# Substitutions in an antibody Fv against a Dorea longicatena DUF669 protein

The target was a DUF669 domain-containing protein from Dorea longicatena, possibly a single domain of it. The site examined combined a helical face, an acidic loop, another loop and nearby strands.

Target sequence: MLLQKLKAGIYTGKIKTYNTRRSNRTGLTYLNLTVTIKANGQKVDFQKSYCLDPGKNMDIIEIMEAVDGVDVDEEADFEKLYNHFFKVSIVYNKLGQPFIAELQVAEDFEVEEEDLF

Starting Fv: VH: EVQLVQSGAEVKKPGESLKISCKGSGYTSTYASFHWVRQAPGQRLEWMGSIITSNGKPAYNQKFKDRFVFSLDTSVSTAYLQISSLKAEDTAVYYCARHGFLLRPYWGQGTTVTVSS VL: DIQMTQSPSSVSASVGDRVTITCSASQGISRFMNWYQQKPGKAPKLLIYHARRLKSGVPSRFSGSGSGTDFTLTISSLQPEDFATYYCQYVFDGIMTFGGGTKLEIK

A model of the two together, with the target as the first chain:
Amino acid sequence: MLLQKLKAGIYTGKIKTYNTRRSNRTGLTYLNLTVTIKANGQKVDFQKSYCLDPGKNMDIIEIMEAVDGVDVDEEADFEKLYNHFFKVSIVYNKLGQPFIAELQVAEDFEVEEEDLF
Amino acid sequence: EVQLVQSGAEVKKPGESLKISCKGSGYTSTYASFHWVRQAPGQRLEWMGSIITSNGKPAYNQKFKDRFVFSLDTSVSTAYLQISSLKAEDTAVYYCARHGFLLRPYWGQGTTVTVSS
Amino acid sequence: DIQMTQSPSSVSASVGDRVTITCSASQGISRFMNWYQQKPGKAPKLLIYHARRLKSGVPSRFSGSGSGTDFTLTISSLQPEDFATYYCQYVFDGIMTFGGGTKLEIK
């Protein structure tokens, strides 16, 4: 199956979609990403979520700073995530399932321009 | 535009209580924090603590843990600072400030509190 | 607890001078550093946020630099309205700390 062929490691990826959801139980807001990587000519989608609330948001703050929001306004502009490629770290859990361990904005020189359709 | 409008000046006697309001406008996000800062005459700015907008969880500077209570009324976008058992040393200007995700902080105009015996 | 060491505590300068104010954090704080200007009887006015980002409407003679532990506010050509007290501020994760302030006086 596809999971058995995907090696752990760093892949080039793009953000396919995002949404924000507020937990009714905790009141915390999450940014949910669908991230597409290209492995062996095939695209594979992964989910990654970040808490947006103060005290839990360091990782996503670092990502948004790197997305080139020079004049950051009162509200974060997550649409800018679509303008970048990402280094996507894939690892396996104890059940043998792959997931995103880390997401970092890729520099232009780190990415070959490729169509991820 | 983000605006924070604080309640008016207060003149109090030692042992009394007061409650300062900070009404915010010009934003929609709930993943932010309100901060309370005081400045005694001729002194530097002193952080008192904060309250997270999304869940109302306060954090206090150790110095201000006993007589100071932060609260929110999200239905009217207002943060509150309550001070009990006022002392002469509580004479200061009290500021509220809002710090959002990646957002520049915004400040209220300050509330002058005078505690005279 | 993070402590902010701001220097100098005061500086005397003339209109047209270049002025540099420094702030050092007791530990790495990335770029979670703001700079404020405050005049007597007024609320602090934000100049620079996230170490280097100029707030809209602030003159371009103000600039910020640094990351990690050492940060600098620079005024490239001092104007009469720039005589004030300046504060650095760390803020992250619901916690805030101010430097001791730098009083900028006319020579």

All structures and binding outcomes were computational estimates, and none was measured. Numbering runs sequentially along each chain; H: and L: mark the antibody's heavy and light chains, and unprefixed residues are the target's. Each mutant was compared with the template, the best design so far. The first template, the starting Fv, could not be docked reliably.

## 1. H:S29T, H:I52L and H:F101V

Substituting S to T at position H:29, I to L at H:52 and F to V at H:101 gave a poorer predicted binder. Neither design had a trustworthy placement, so contacts could not explain why. The template was unchanged.

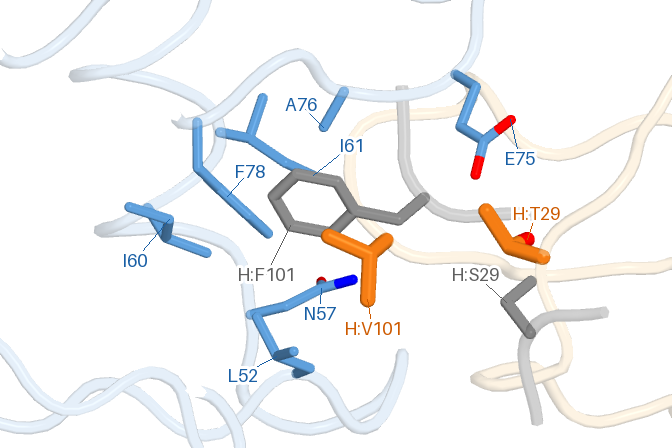
H:F101V and H:S29T near L52, I60, E75 and F78, with old side chains gray, new ones orange and target residues blue. Here and below, any dashes link polar atoms that lie close in one sampled model; the text follows the consensus of the predictions, so the two can differ.

## 2. H:I52L and L:F32I

With I to L at position H:52 and F to I at L:32, the mutant was expected to be a stronger binder. A credible pose emerged, with H:L52 of CDR-H2 against P54 and L:I32 of CDR-L1 against M58. Both were nonpolar pairings, though neither could be credited alone. Both substitutions entered the template.

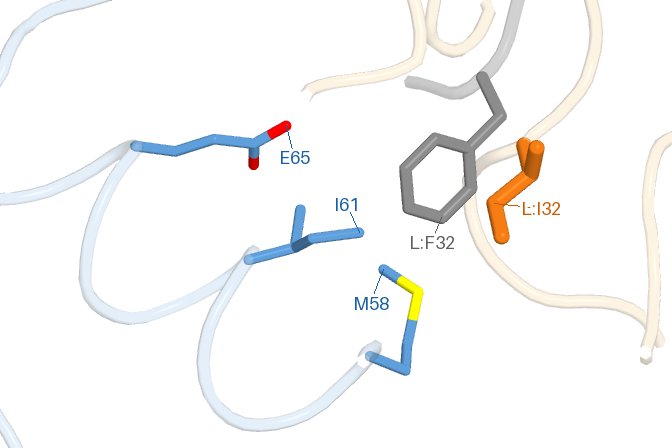
L:F32I with M58, I61 and E65.

## 3. L:R31K

R to K at position L:31 made binding more likely, by the model. Either side chain formed a salt bridge with E65, so the local contact did not explain the gain. Elsewhere, H:R104 gained a salt bridge with E74 while H:L102 left I61 and V72, suggesting that the interface had shifted. The lysine was carried forward.

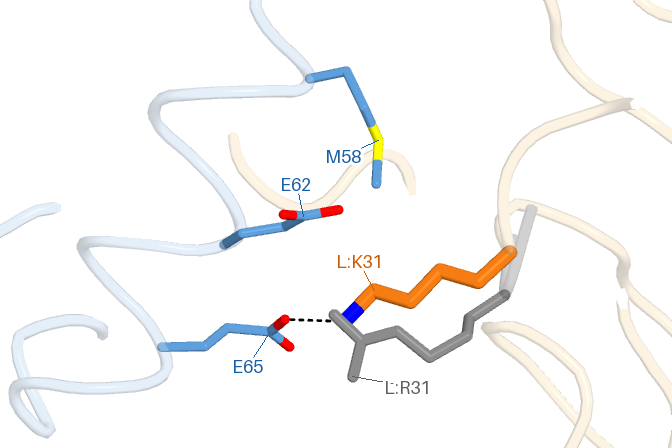
L:R31K with M58, E62 and E65.

## 4. H:T30N, H:L52N and H:G100D

The mutant combining T to N at position H:30, L to N at H:52 and G to D at H:100 was a better predicted binder. H:L52 had only grazed L28 and P54, whereas H:N52 hydrogen-bonded to D53, a natural partner for an amide. Position H:30 still had no consistent contact, and H:100 still only brushed P54.

H:V2 gained packing and a backbone hydrogen bond with D73, and H:S29 bonded to E75, while H:Y31 and H:S54 lost D53 and H:S33 lost P54. A firmer hold on the acidic loop may have outweighed those losses. All three substitutions were kept.

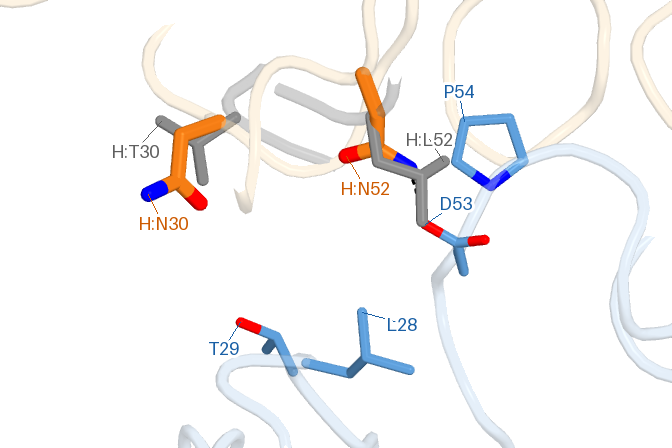
H:L52N and H:T30N with L28, T29, D53 and P54.

## 5. H:Y106H and L:Y49D

Y to H at position H:106, together with Y to D at L:49, was expected to give a much weaker binder. H:H106 gained packing and a hydrogen bond to the V72 backbone, where tyrosine had scarcely reached the loop. However, framework L:Y49 had bonded to D71 and covered V72, and aspartate kept only a glancing contact with V72.

L:K31 also lost its salt bridges with E62 and E65, and L:S56 its bond to D71. Replacing a ring with a carboxylate beside an acidic loop was the likelier cause, though it was not tested alone. Both substitutions were dropped.

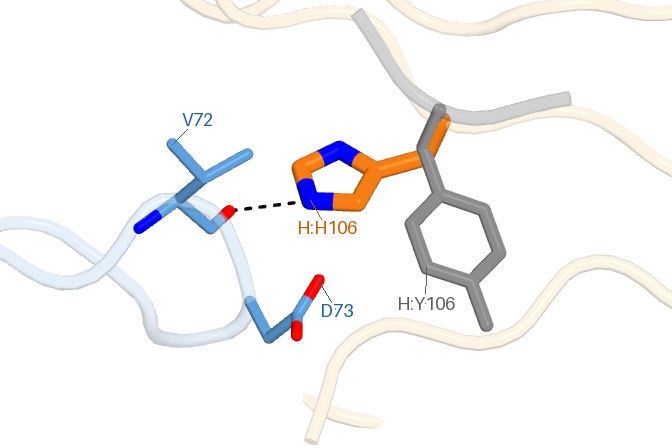
H:Y106H with V72 and D73.

## 6. L:I32F

Reverting I to F at position L:32 left predicted binding about the same. The ring reached I61 as well as M58, H:V2 met E74, and H:F101 gained a backbone bond with G55, but H:L103 lost I61. Either hydrophobic side chain apparently served in this background, and the template kept isoleucine.

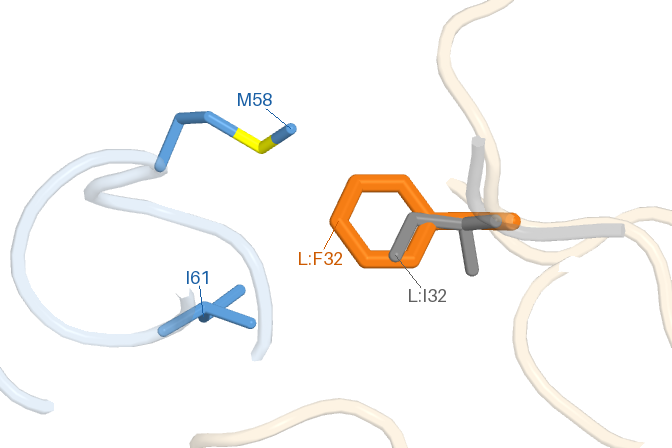
L:I32F with M58 and I61.

## 7. H:Y31V and H:D100V

Y to V at position H:31 plus D to V at H:100 produced a far poorer predicted binder, which could no longer be placed with confidence. In the template, H:Y31 had rested on T29 and L52, while H:D100 was marginal to the interface. Lost packing or an altered CDR-H3 shape could have been responsible. Neither valine was retained.

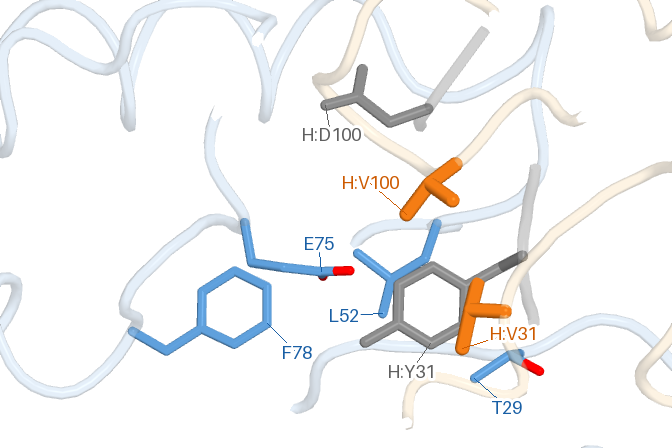
H:Y31V and H:D100V with T29, L52, E75 and F78.

## 8. H:Y31I

On its own, Y to I at position H:31 was less likely to bind, by the model. Isoleucine still met T29 and L52, but H:V2 let go of D73 and H:S29 of E75. The broad tyrosine ring may have positioned CDR-H1 in a way that a smaller aliphatic group could not. Tyrosine stayed.

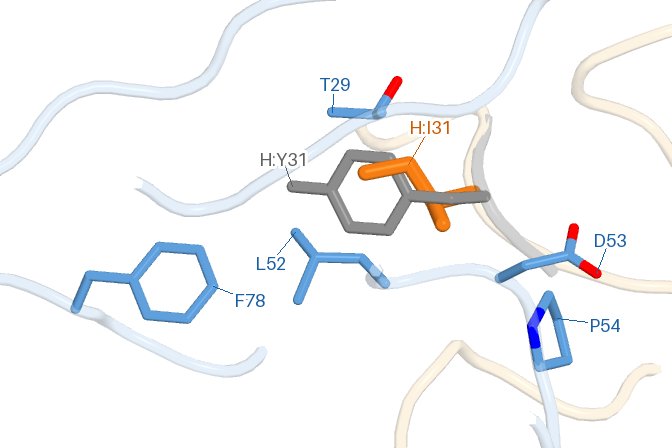
H:Y31I with T29, L52, D53, P54 and F78.

## 9. H:Y27F, H:T28S and H:R104Y

After Y to F at position H:27, T to S at H:28 and R to Y at H:104, a much weaker binder was expected, and no reliable pose remained. H:Y27 had only skimmed E75, but H:T28 had bonded to it through backbone and side chain. H:R104 had lain against V72 and hydrogen-bonded to the backbone of V70, D71 and E74. Tyrosine lacks arginine's charge and array of donors, making it a plausible but unproven cause. The mutant was discarded.

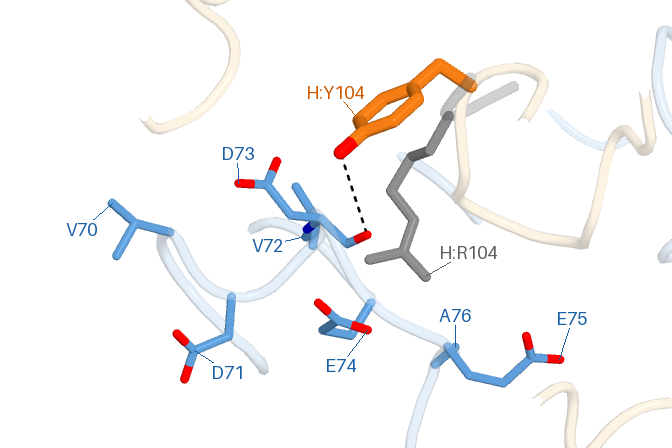
H:R104Y with the loop from V70 to A76.

## 10. H:S33L and L:K55S

A far poorer predicted binder resulted from S to L at position H:33 and K to S at L:55. Leucine sat against P54, which serine had hardly reached, and H:L102 gained V70. But L:K55 of CDR-L2 had supplied both packing against V72 and a salt bridge with D73, and the short serine made no lasting contact.

The H:V2 packing against D73, the H:S29 bond to E75 and the L:K31 bridge to E62 also disappeared. Either the lost lysine or crowding by leucine might have loosened the interface. The template stood.

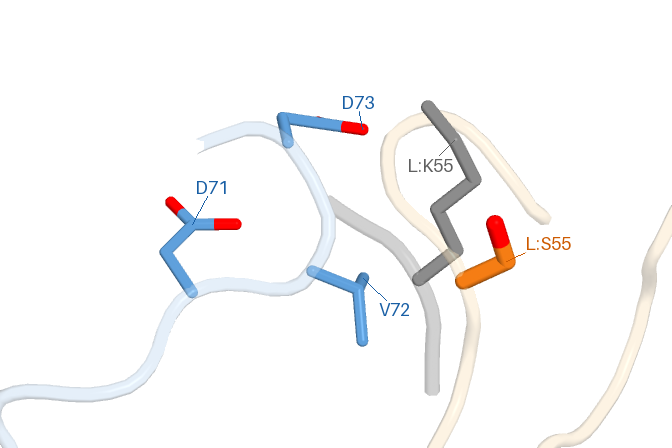
L:K55S with D71, V72 and D73.

## 11. H:L102M and H:Y106I

L to M at position H:102 and Y to I at H:106, both in CDR-H3, yielded a mutant more likely to bind, by the model. The longer, flexible methionine kept leucine's contacts with I61 and M64 and added E65. Isoleucine settled against V72, which tyrosine had only brushed.

H:V2 gained E74, L:H50 gained E65 and H:F101 formed a backbone bond with G55, although H:L103 lost I61. Closer packing on both helix and loop probably helped, and the pair entered the template together.

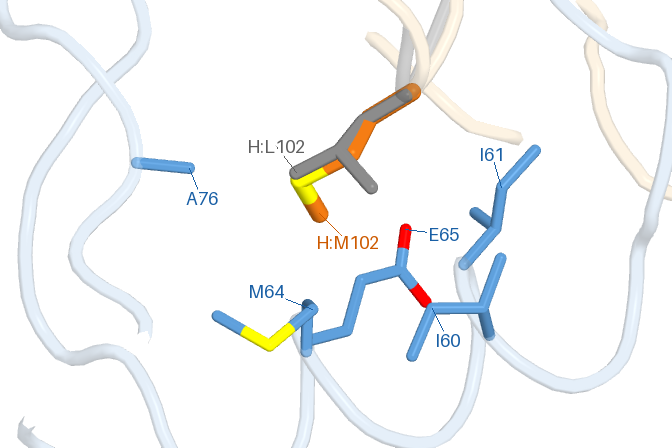
H:L102M with I60, I61, M64, E65 and A76.

## 12. L:K55H and L:S56N

Predicted binding was essentially unchanged by K to H at position L:55 and S to N at L:56. Histidine traded lysine's V72 contact and D73 salt bridge for packing and a hydrogen bond with D71. Asparagine preserved serine's D71 contacts and added a side-chain bond. H:R104 gained the V70 backbone, while L:H50 lost its packing against E65. The new bonds seemed to offset the lost bridge, but the template was not replaced.

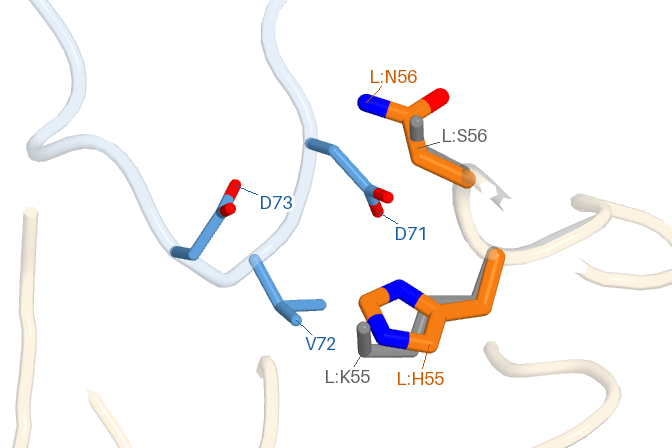
L:K55H and L:S56N with D71, V72 and D73.

## 13. H:S29L, H:R104I and L:S30R

The mutant with S to L at position H:29, R to I at H:104 and S to R at L:30 was expected to be a weaker binder. Leucine lost serine's hydrogen bonds to E75, and isoleucine kept V72 but lost arginine's bonds to the D71 and E74 backbone. L:R30 retained M58 and added a salt bridge with D59.

H:E1, H:S54 and H:H99 gained contacts, but H:F101 and H:L103 lost G55, and H:M102 lost E65. Removing donors from the acidic loop probably cost more than the additions returned. Nothing was carried forward.

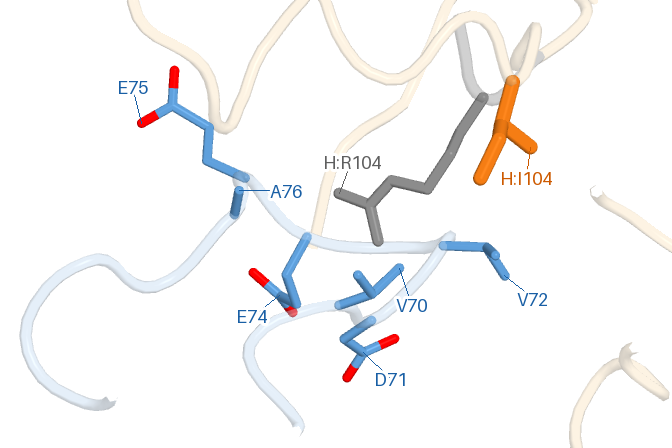
H:R104I with V70, D71, V72, E74 and E75.

## 14. H:Y31R

Y to R at position H:31 gave a poorer predicted binder. Arginine still lay against T29 and L52, but the H:S29 bond to E75 was lost, as it had been with isoleucine. This again suggested that the ring helped position CDR-H1. Tyrosine was retained.

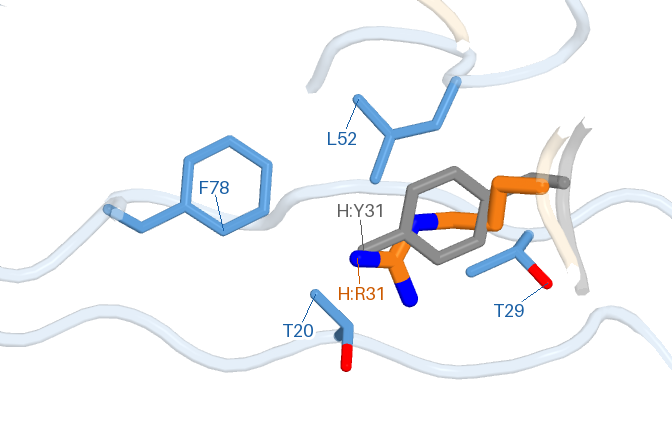
H:Y31R with T20, T29, L52 and F78.

## The final design

Mutant 11 was the best overall, a far better predicted binder than the starting Fv, with a confidently modelled interface. It carried H:T30N, H:I52N, H:G100D, H:L102M, H:Y106I, L:R31K and L:F32I.

Final Fv: VH: EVQLVQSGAEVKKPGESLKISCKGSGYTSNYASFHWVRQAPGQRLEWMGSINTSNGKPAYNQKFKDRFVFSLDTSVSTAYLQISSLKAEDTAVYYCARHDFMLRPIWGQGTTVTVSS VL: DIQMTQSPSSVSASVGDRVTITCSASQGISKIMNWYQQKPGKAPKLLIYHARRLKSGVPSRFSGSGSGTDFTLTISSLQPEDFATYYCQYVFDGIMTFGGGTKLEIK

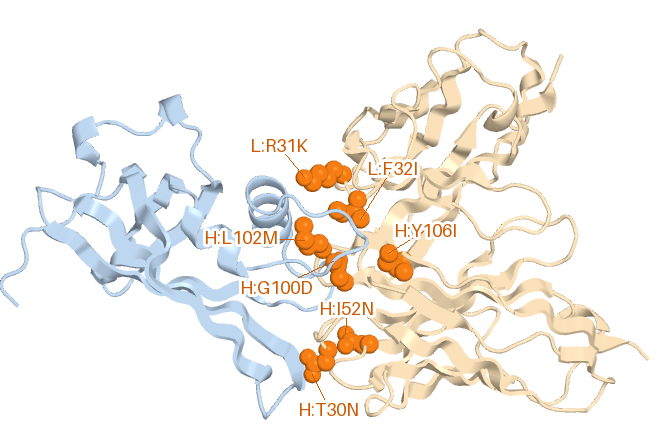
The whole final complex, with the target pale blue, the binder pale orange and side chains that differ from the start as orange spheres.

## What the predictions favored

The predictions favored a hydrophobic CDR-H3 core, with H:F101 against L52, I60, M64, A76 and F78, H:M102 along I61, M64 and E65, and H:L103 against P54 and G55. Beside it, tyrosine at H:31 outperformed isoleucine and arginine, H:N52 offered an amide to D53, and either isoleucine or phenylalanine at L:32 covered M58. Lysine was preferred to arginine at L:31, opposite E65.

At the acidic loop, the model favored hydrogen-bond donors and positive charge around a nonpolar cover for V72. H:R104 held the loop backbone, H:T28 and H:S29 held E75, and H:I106 and L:Y49 covered V72, with the tyrosine also bonding to D71. Position L:55 suited lysine, or histidine when accompanied by L:N56.

The changes to avoid were losing the ring at H:31 and, on the less certain evidence of combined substitutions, placing an acid at L:49, shortening L:55 to serine, or making H:29 or H:104 hydrophobic. New contacts elsewhere did not rescue predicted binding when the hold on the acidic loop slipped.